A helical minibinder against a FhuF 2Fe-2S C-terminal domain-containing protein

The binder covers a largely helical surface on a FhuF 2Fe-2S C-terminal domain-containing protein from Frankiaceae. This surface mixes aliphatic and aromatic side chains with several arginines, and extends onto a short strand. Every structure here is computed, and every conclusion about binding is a prediction rather than a measurement.

Target sequence: MTVGEWVRGQVDDWRTTPRTVLDTAGRSRPNPAYAAAARAASSALRTLAGHLLIPLDQVGPCTTCHAYHHRYGAGGRPLCPTCHTAALARARRRYRRAA

Starting binder, 91 residues in three helices: SLDGLGNLSPEELTKLFVDFLMGMLNIFGEVMEYSKSKEAKEVAKEADKEADKFLDKAPSLPLKELLKEMKKFMKKMMKAYMKIMKILQSQ

Computed backbone of the complex, before any changes:
């Protein structure tokens, strides 16, 4: 097996790794293997960002789901894309009720 | 520069690359599915296609060339990531 074959296989394996799994009661819960990969990916991103002199405050865990990659948001409230979208929807509902 | 990555063994560089690419593909997938920005989605889609092309050719590359190409590709993916961040921050 070549290194290139191994690299492709690792990425293919990750692409088929579900973000959630069912427990024995049939309830959906986070997949620990996906979470571990996300931590490794975030560490790798921070390492590379350091070599490229990219501001590290734009990389880190989502403040809601703790996924450790991309961050949106000004003012120190970084969110992943999914949580950012949900926060906007919640804010719009609050504005309608508060008015 | 990426020349600092030259201090890593081939195994260390390869592991860094796989971990980094997994993270980038996850971010690009999130952008393509959930972003409201057509411009950001297009950048993510192009970057995802470039990753598929790299992965298709990787098995055929000699190790020394593969390691060189991995360093170049990580820089390209980081540029795509930063472009997406800039677009989303401006909207």
């Amino acid at each position: 097996m070549t290194v290139g074959e191994w690299v492709r296989g690792q990425v293919d394996d990750w692409r088929t790794t579900p973000r959630t799994v069912l427990d024995t009661a049939g309830r959906s819960r986070p997949n620990p293997a996906y979470a571990a990969a996300a931590r490794a990916a975030s560490s790798a991103l921070r390492t590379l960002a350091g070599h490229l002199l990219i501001p590290l405050d734009q990389v880190g865990p989502c403040t809601t789901c703790h996924a450790y990659h991309h961050r949106y948001g000004a003012g120190g409230r970084p969110l992943c894309p999914t949580c950012h979208t949900a926060a906007l929807a919640r804010a719009r509902r609050r504005y309608r009720r508060a008015a | 520069s990426l020349d600092g990555l030259g201090n890593l063994s081939p195994e260390e560089l390869t592991k860094l690359f796989v971990d980094f690419l997994m993270g980038m593909l996850n971010i690009f997938g999130e952008v393509m599915e959930y972003s409201k920005s057509k411009e950001a989605k297009e950048v993510a889609k192009e970057a995802d296609k470039e990753a598929d092309k790299f992965l298709d050719k990787a098995p055929s590359l000699p190790l020394k060339e593969l390691l060189k190409e991995m360093k170049k590709f990580m820089k390209k993916m980081m540029k795509a990531y930063m472009k997406i961040m800039k677009i989303l921050q401006s909207q």

Each candidate is compared with the parent, the best design up to that point. Substitutions are always in the binder.

The first candidate carries L63F in helix 3, where leucine rests against the target's V3. Predicted binding is weaker, and the starting design remains the parent. No reliable pose emerges, though a rigid ring may fit poorly where a branched side chain meets the valine.

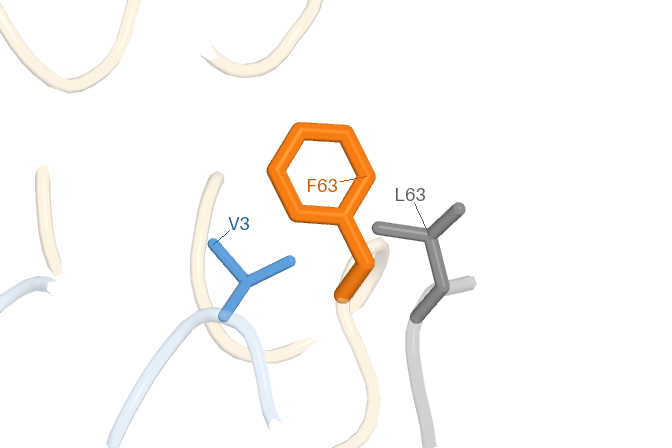
L63F beside the target's V3, with the old side chain gray, the new one orange and target residues blue. Only one of the repeated predictions is pictured each time, with dashes for its possible hydrogen bonds; some don't hold up in repeat predictions, and the text doesn't count them.

The next candidate is L2Q/L21K/D56G/L88I. The binder's L2 and L88 lie against the target's L52 and Y72, respectively, while L21 grazes target V11 and D56 grazes target R8. Binding is predicted to be much weaker, and the placement is uncertain. A charge near a nonpolar surface or a glycine within a helix could each be costly, but their effects cannot be separated.

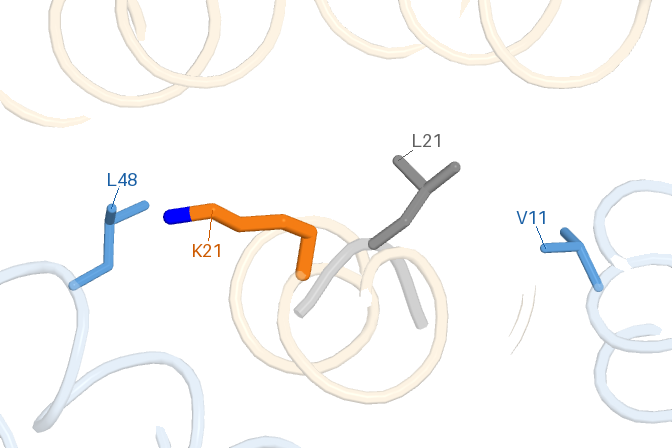
L21K superposed on the parent's pose, with target V11 and L48.

G29F replaces a helix 1 glycine that has no lasting contact with the target. Predicted binding is stronger, and this candidate becomes the parent. The ring packs against the target's R19, although binder M85 loses target H70. Arginine offers an aromatic ring both an aliphatic stem and a flat cationic tip, which probably explains the gain; removing glycine may also steady the helix.

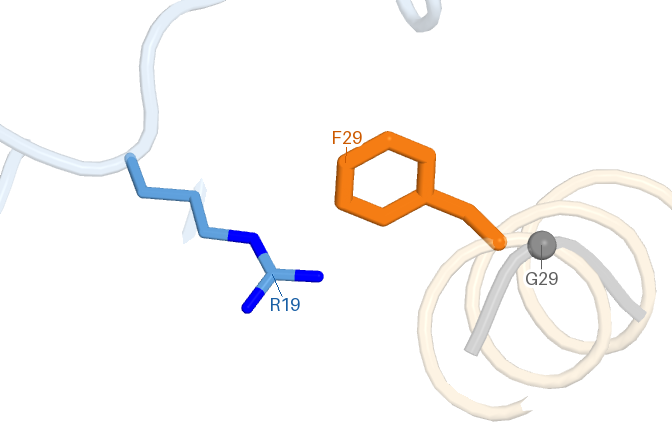
G29F with the target's R19.

L66H changes another helix 3 leucine in contact with the target's V3. The prediction is for much weaker binding. Histidine still touches V3, and binder P59 loses target R8 while contacts form elsewhere. These changes do not explain so large a drop, but a polar ring may be a poor partner for valine.

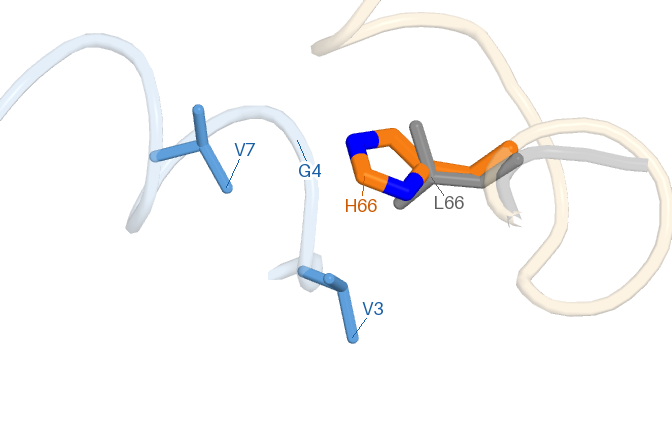
L66H with target V3, G4 and V7.

T14A/M22I alters two helix 1 residues facing tryptophans. T14 lies on the target's W6, and M22 lies on its W14, with a backbone hydrogen bond as well. The pair gives stronger predicted binding and is carried forward. Both new side chains keep their tryptophan contacts. The backbone bond disappears, and binder N26 trades hydrogen bonds with target R19 and Y34 for one with W14, while packing on Y34. Alanine's preference for helices or a better fit around W14 could be responsible, and neither substitution can be credited alone.

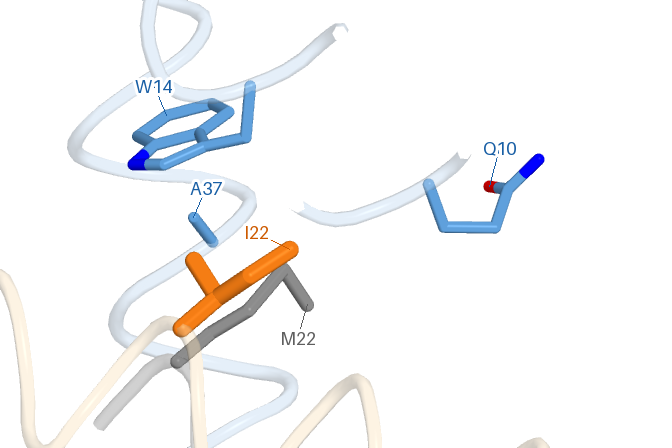
M22I with target Q10, W14 and A37.

In A14M/D52Y, the alanine being replaced touches the target's W6, and the helix 2 aspartate forms a salt bridge with its R15. Predicted binding is much weaker. Methionine reaches target V3 as well as W6, but tyrosine finds no steady partner, and binder N26 loses its hydrogen bond to target W14. The broken charge pair is a plausible cause, as is extra bulk at position 14.

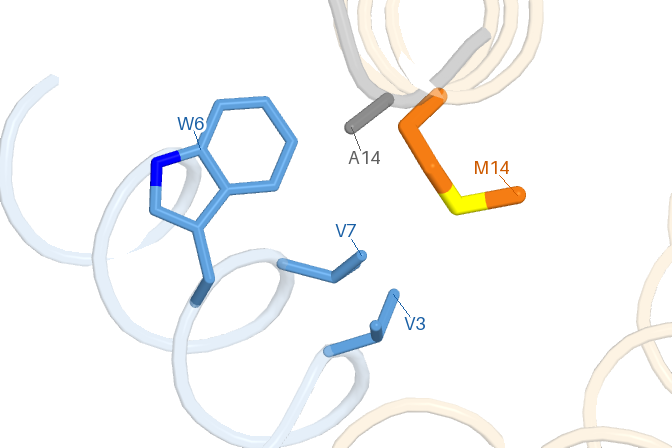
A14M with target V3, W6 and V7.

F20A removes a helix 1 ring that rests on the target's L48. This candidate has weaker predicted binding. Alanine touches target A44, L45 and L48, yet the binder's A14, F17 and N26 lose interactions with target W6, V7 and W14, respectively. The helix apparently settles toward the space left by the ring, at the expense of its other face.

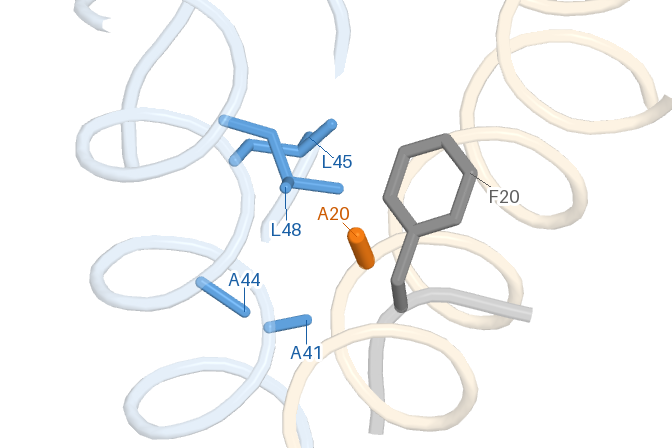
F20A with target A41, A44, L45 and L48.

V18W/L55E changes two residues facing the target's first helix: V18 nestles among target W6, V7 and Q10, and L55 lies across target R8 and V11. Binding is predicted to be much weaker, with no dependable pose. Tryptophan may be too large for the valine's niche, and glutamate, though complementary to arginine, would cover V11 poorly.

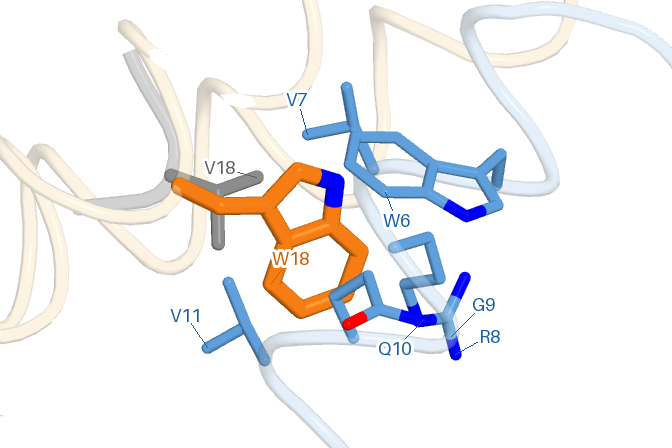
V18W superposed on the parent's pose, with target W6, V7, Q10 and V11.

Another candidate combines L5I/A14V/K15M/L16F. In the parent, L5 contacts the target's H51, A14 rests on its W6, K15 brushes that same ring, and L16 lies against target A44 and T47. Much weaker predicted binding follows, and the complex is poorly defined. All the replacements are nonpolar, so shape may be the difficulty, particularly the added bulk at positions 14 and 16.

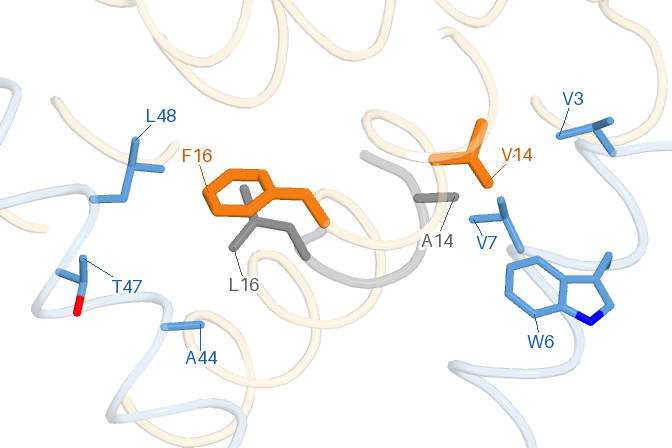
L16F and A14V with target W6, A44, T47 and L48.

A14I/D19F/I22P/M82Q replaces residues that touch the target's W6, A40, W14 and I54, in that order. Predicted binding is much weaker, and the binder cannot be placed with confidence. Proline is a natural suspect because it interrupts backbone hydrogen bonding in the middle of helix 1, although the other substitutions may contribute.

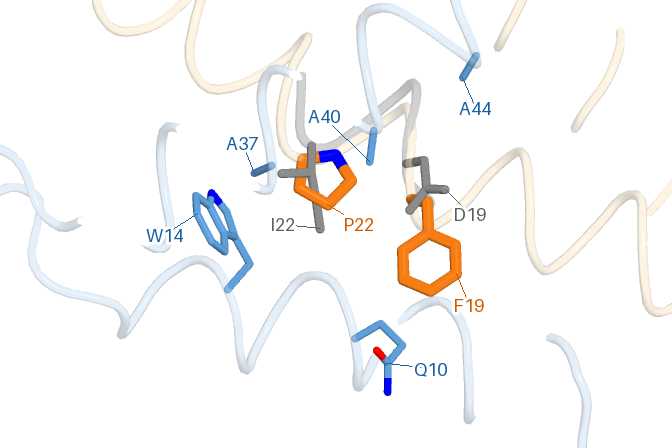
D19F and I22P superposed on the parent's pose, with target W14, A37, A40 and A44.

F20K/I22V revisits the ring on the target's L48 and the isoleucine on its W14. The result is much weaker predicted binding, without a reliable pose. Lysine would bring a charge into a leucine patch, which is probably more disruptive than shortening the side chain to alanine, but valine may also cover W14 less well.

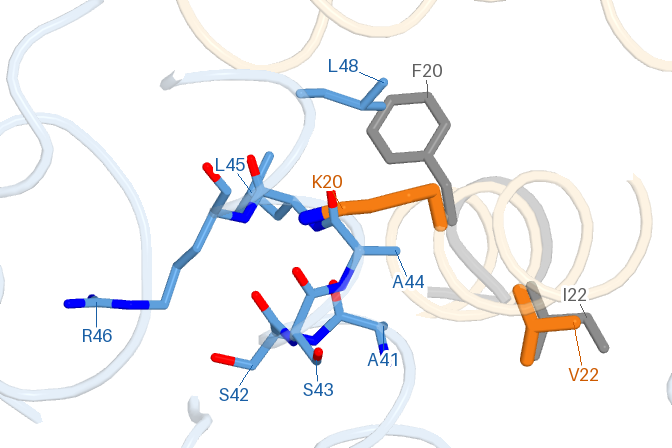
F20K and I22V superposed on the parent's pose, with target A41, A44, L45 and L48.

L55I exchanges the leucine on the target's R8 and V11 for its isomer. Predicted binding is about the same, and the parent is retained. Isoleucine keeps both contacts, suggesting that this site accepts either branching pattern.

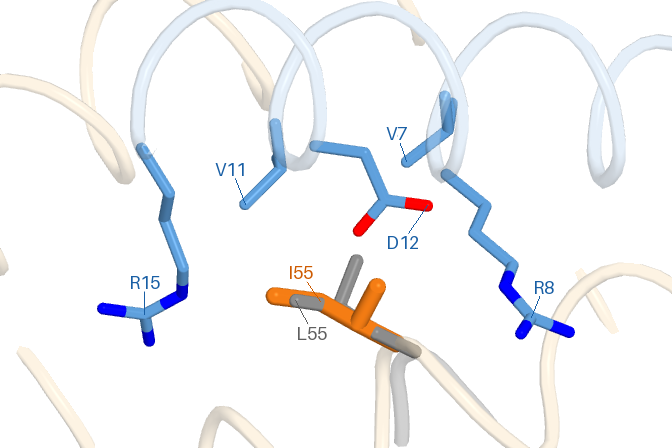
L55I with target V7, R8 and V11.

In L5S/I22N/G23V/F29A, the outgoing L5, I22 and F29 contact the target's H51, W14 and R19, respectively, while G23 only skims target A41. Predicted binding is much weaker. The pose shifts, with serine leaving H51 and alanine scarcely reaching R19. Asparagine stays on W14 and makes a backbone hydrogen bond to it, and valine meets target A37 and A41. Losing the ring at position 29 is consistent with the earlier gain from G29F, though valine may also wedge the helices apart.

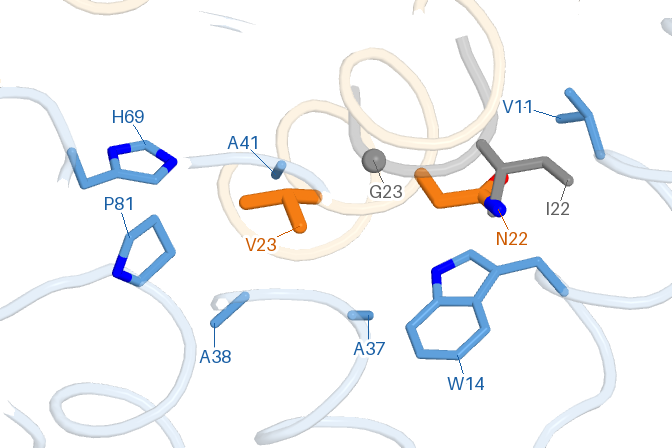
I22N and G23V with target W14, A37 and A41.

L88W lies near the end of helix 3, where the parent's leucine has no persistent target contact. Predicted binding is essentially unchanged, so the substitution is left behind. Tryptophan reaches the target's A74, but this peripheral contact seems to add little.

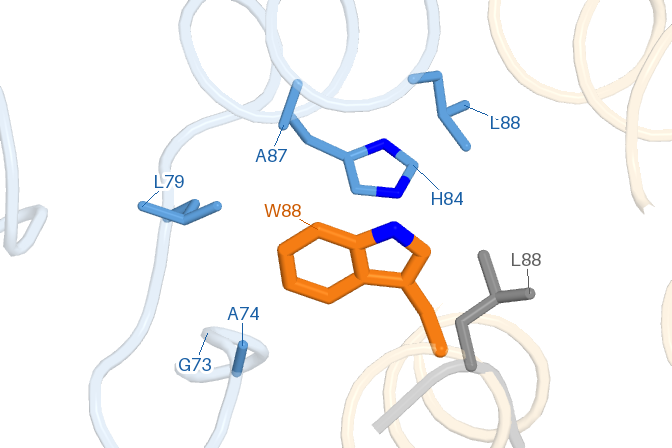
L88W with target A74, L79 and H84, the parent superposed on the candidate's pose.

L5Q/M24F/Y34N/E42K changes the binder's L5, which touches target H51, and its M24, Y34 and E42, none of which steadily contacts the target. Predicted binding is stronger, and this candidate becomes the parent. None of the new side chains makes a lasting target contact. Instead the pose shifts: binder L16, L21 and A58 gain target L48, V11 and G4, respectively, while binder F20 and M78 leave L48 and binder E30 loses its salt bridge to target R19. The benefit is probably indirect and cannot be assigned to one substitution.

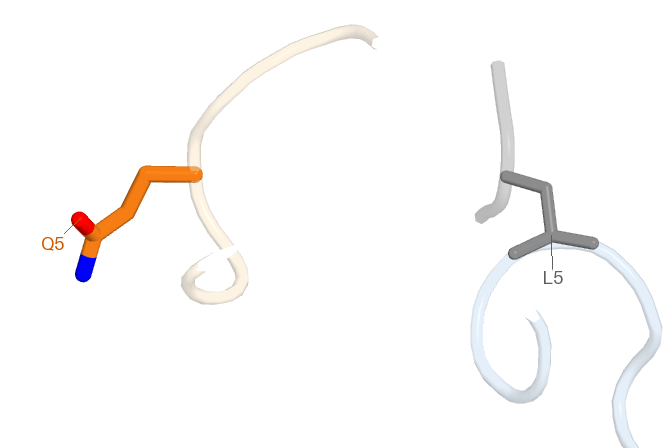
L5Q with the parent superposed on the candidate's pose and no target residue close enough to draw.

D56I replaces a helix 2 aspartate that now forms a salt bridge with the target's R8. There is no appreciable change in predicted binding, and the parent stays. Isoleucine barely reaches R8, so the bridge appears dispensable, perhaps because water competes for both charges.

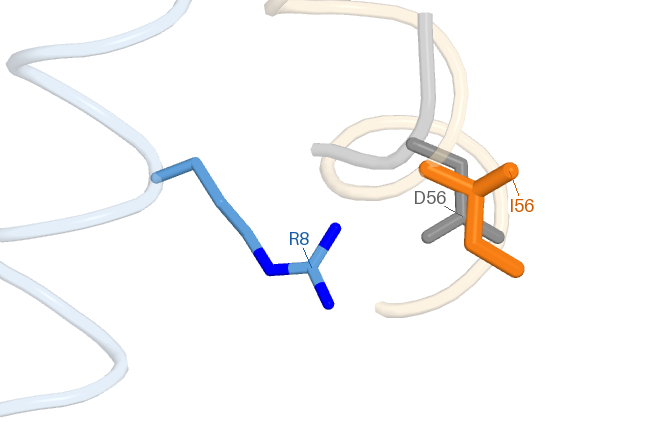
D56I with the target's R8.

F17D/V18I changes neighbors in helix 1, with F17 on the target's V7 and V18 among its W6, V7 and Q10. Binding is predicted to be much weaker, and no trustworthy pose is found. Burying aspartate against valine is the likelier penalty, although isoleucine may also crowd its niche.

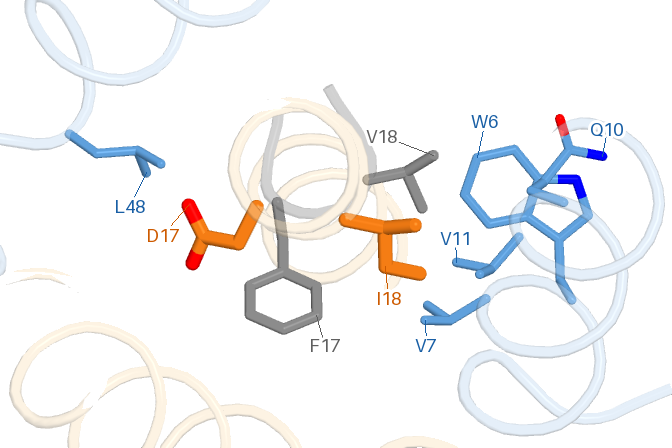
V18I and F17D superposed on the parent's pose, with target W6, V7, Q10 and V11.

The best design overall carries L5Q/T14A/M22I/M24F/G29F/Y34N/E42K. Its modelled interface is confident, and its predicted binding is much stronger than that of the starting design.

Final sequence: SLDGQGNLSPEELAKLFVDFLIGFLNIFFEVMENSKSKEAKKVAKEADKEADKFLDKAPSLPLKELLKEMKKFMKKMMKAYMKIMKILQSQ

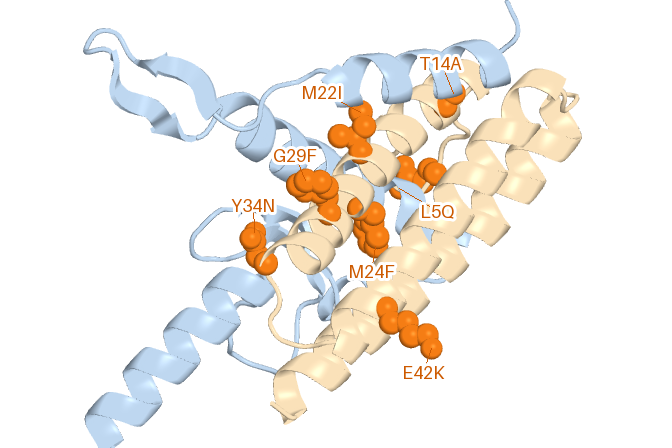
The whole final complex, with the target pale blue, the binder pale orange and side chains that differ from the start as orange spheres.

The predictions favor a closely fitted, mostly nonpolar helix 1 at the center of this interface. Single substitutions support an aromatic ring at binder position 29 against target R19, phenylalanine over alanine at 20 beside target L45 and L48, and leucines at 63 and 66 against target V3. Position 55 accepts leucine or isoleucine against target V11.

Evidence from combined substitutions is less specific. It favors a small residue at binder position 14 against target W6, phenylalanine and valine at 17 and 18 around target V7, and isoleucine at 22 against target W14. The binder's D52 salt bridge to target R15 seems worth keeping, whereas position 56 tolerates losing its charge and added bulk at 88 brings no clear gain. The changes to avoid, on these predictions, are charged or polar groups on the nonpolar patches, oversized side chains in snug sites, and proline within helix 1.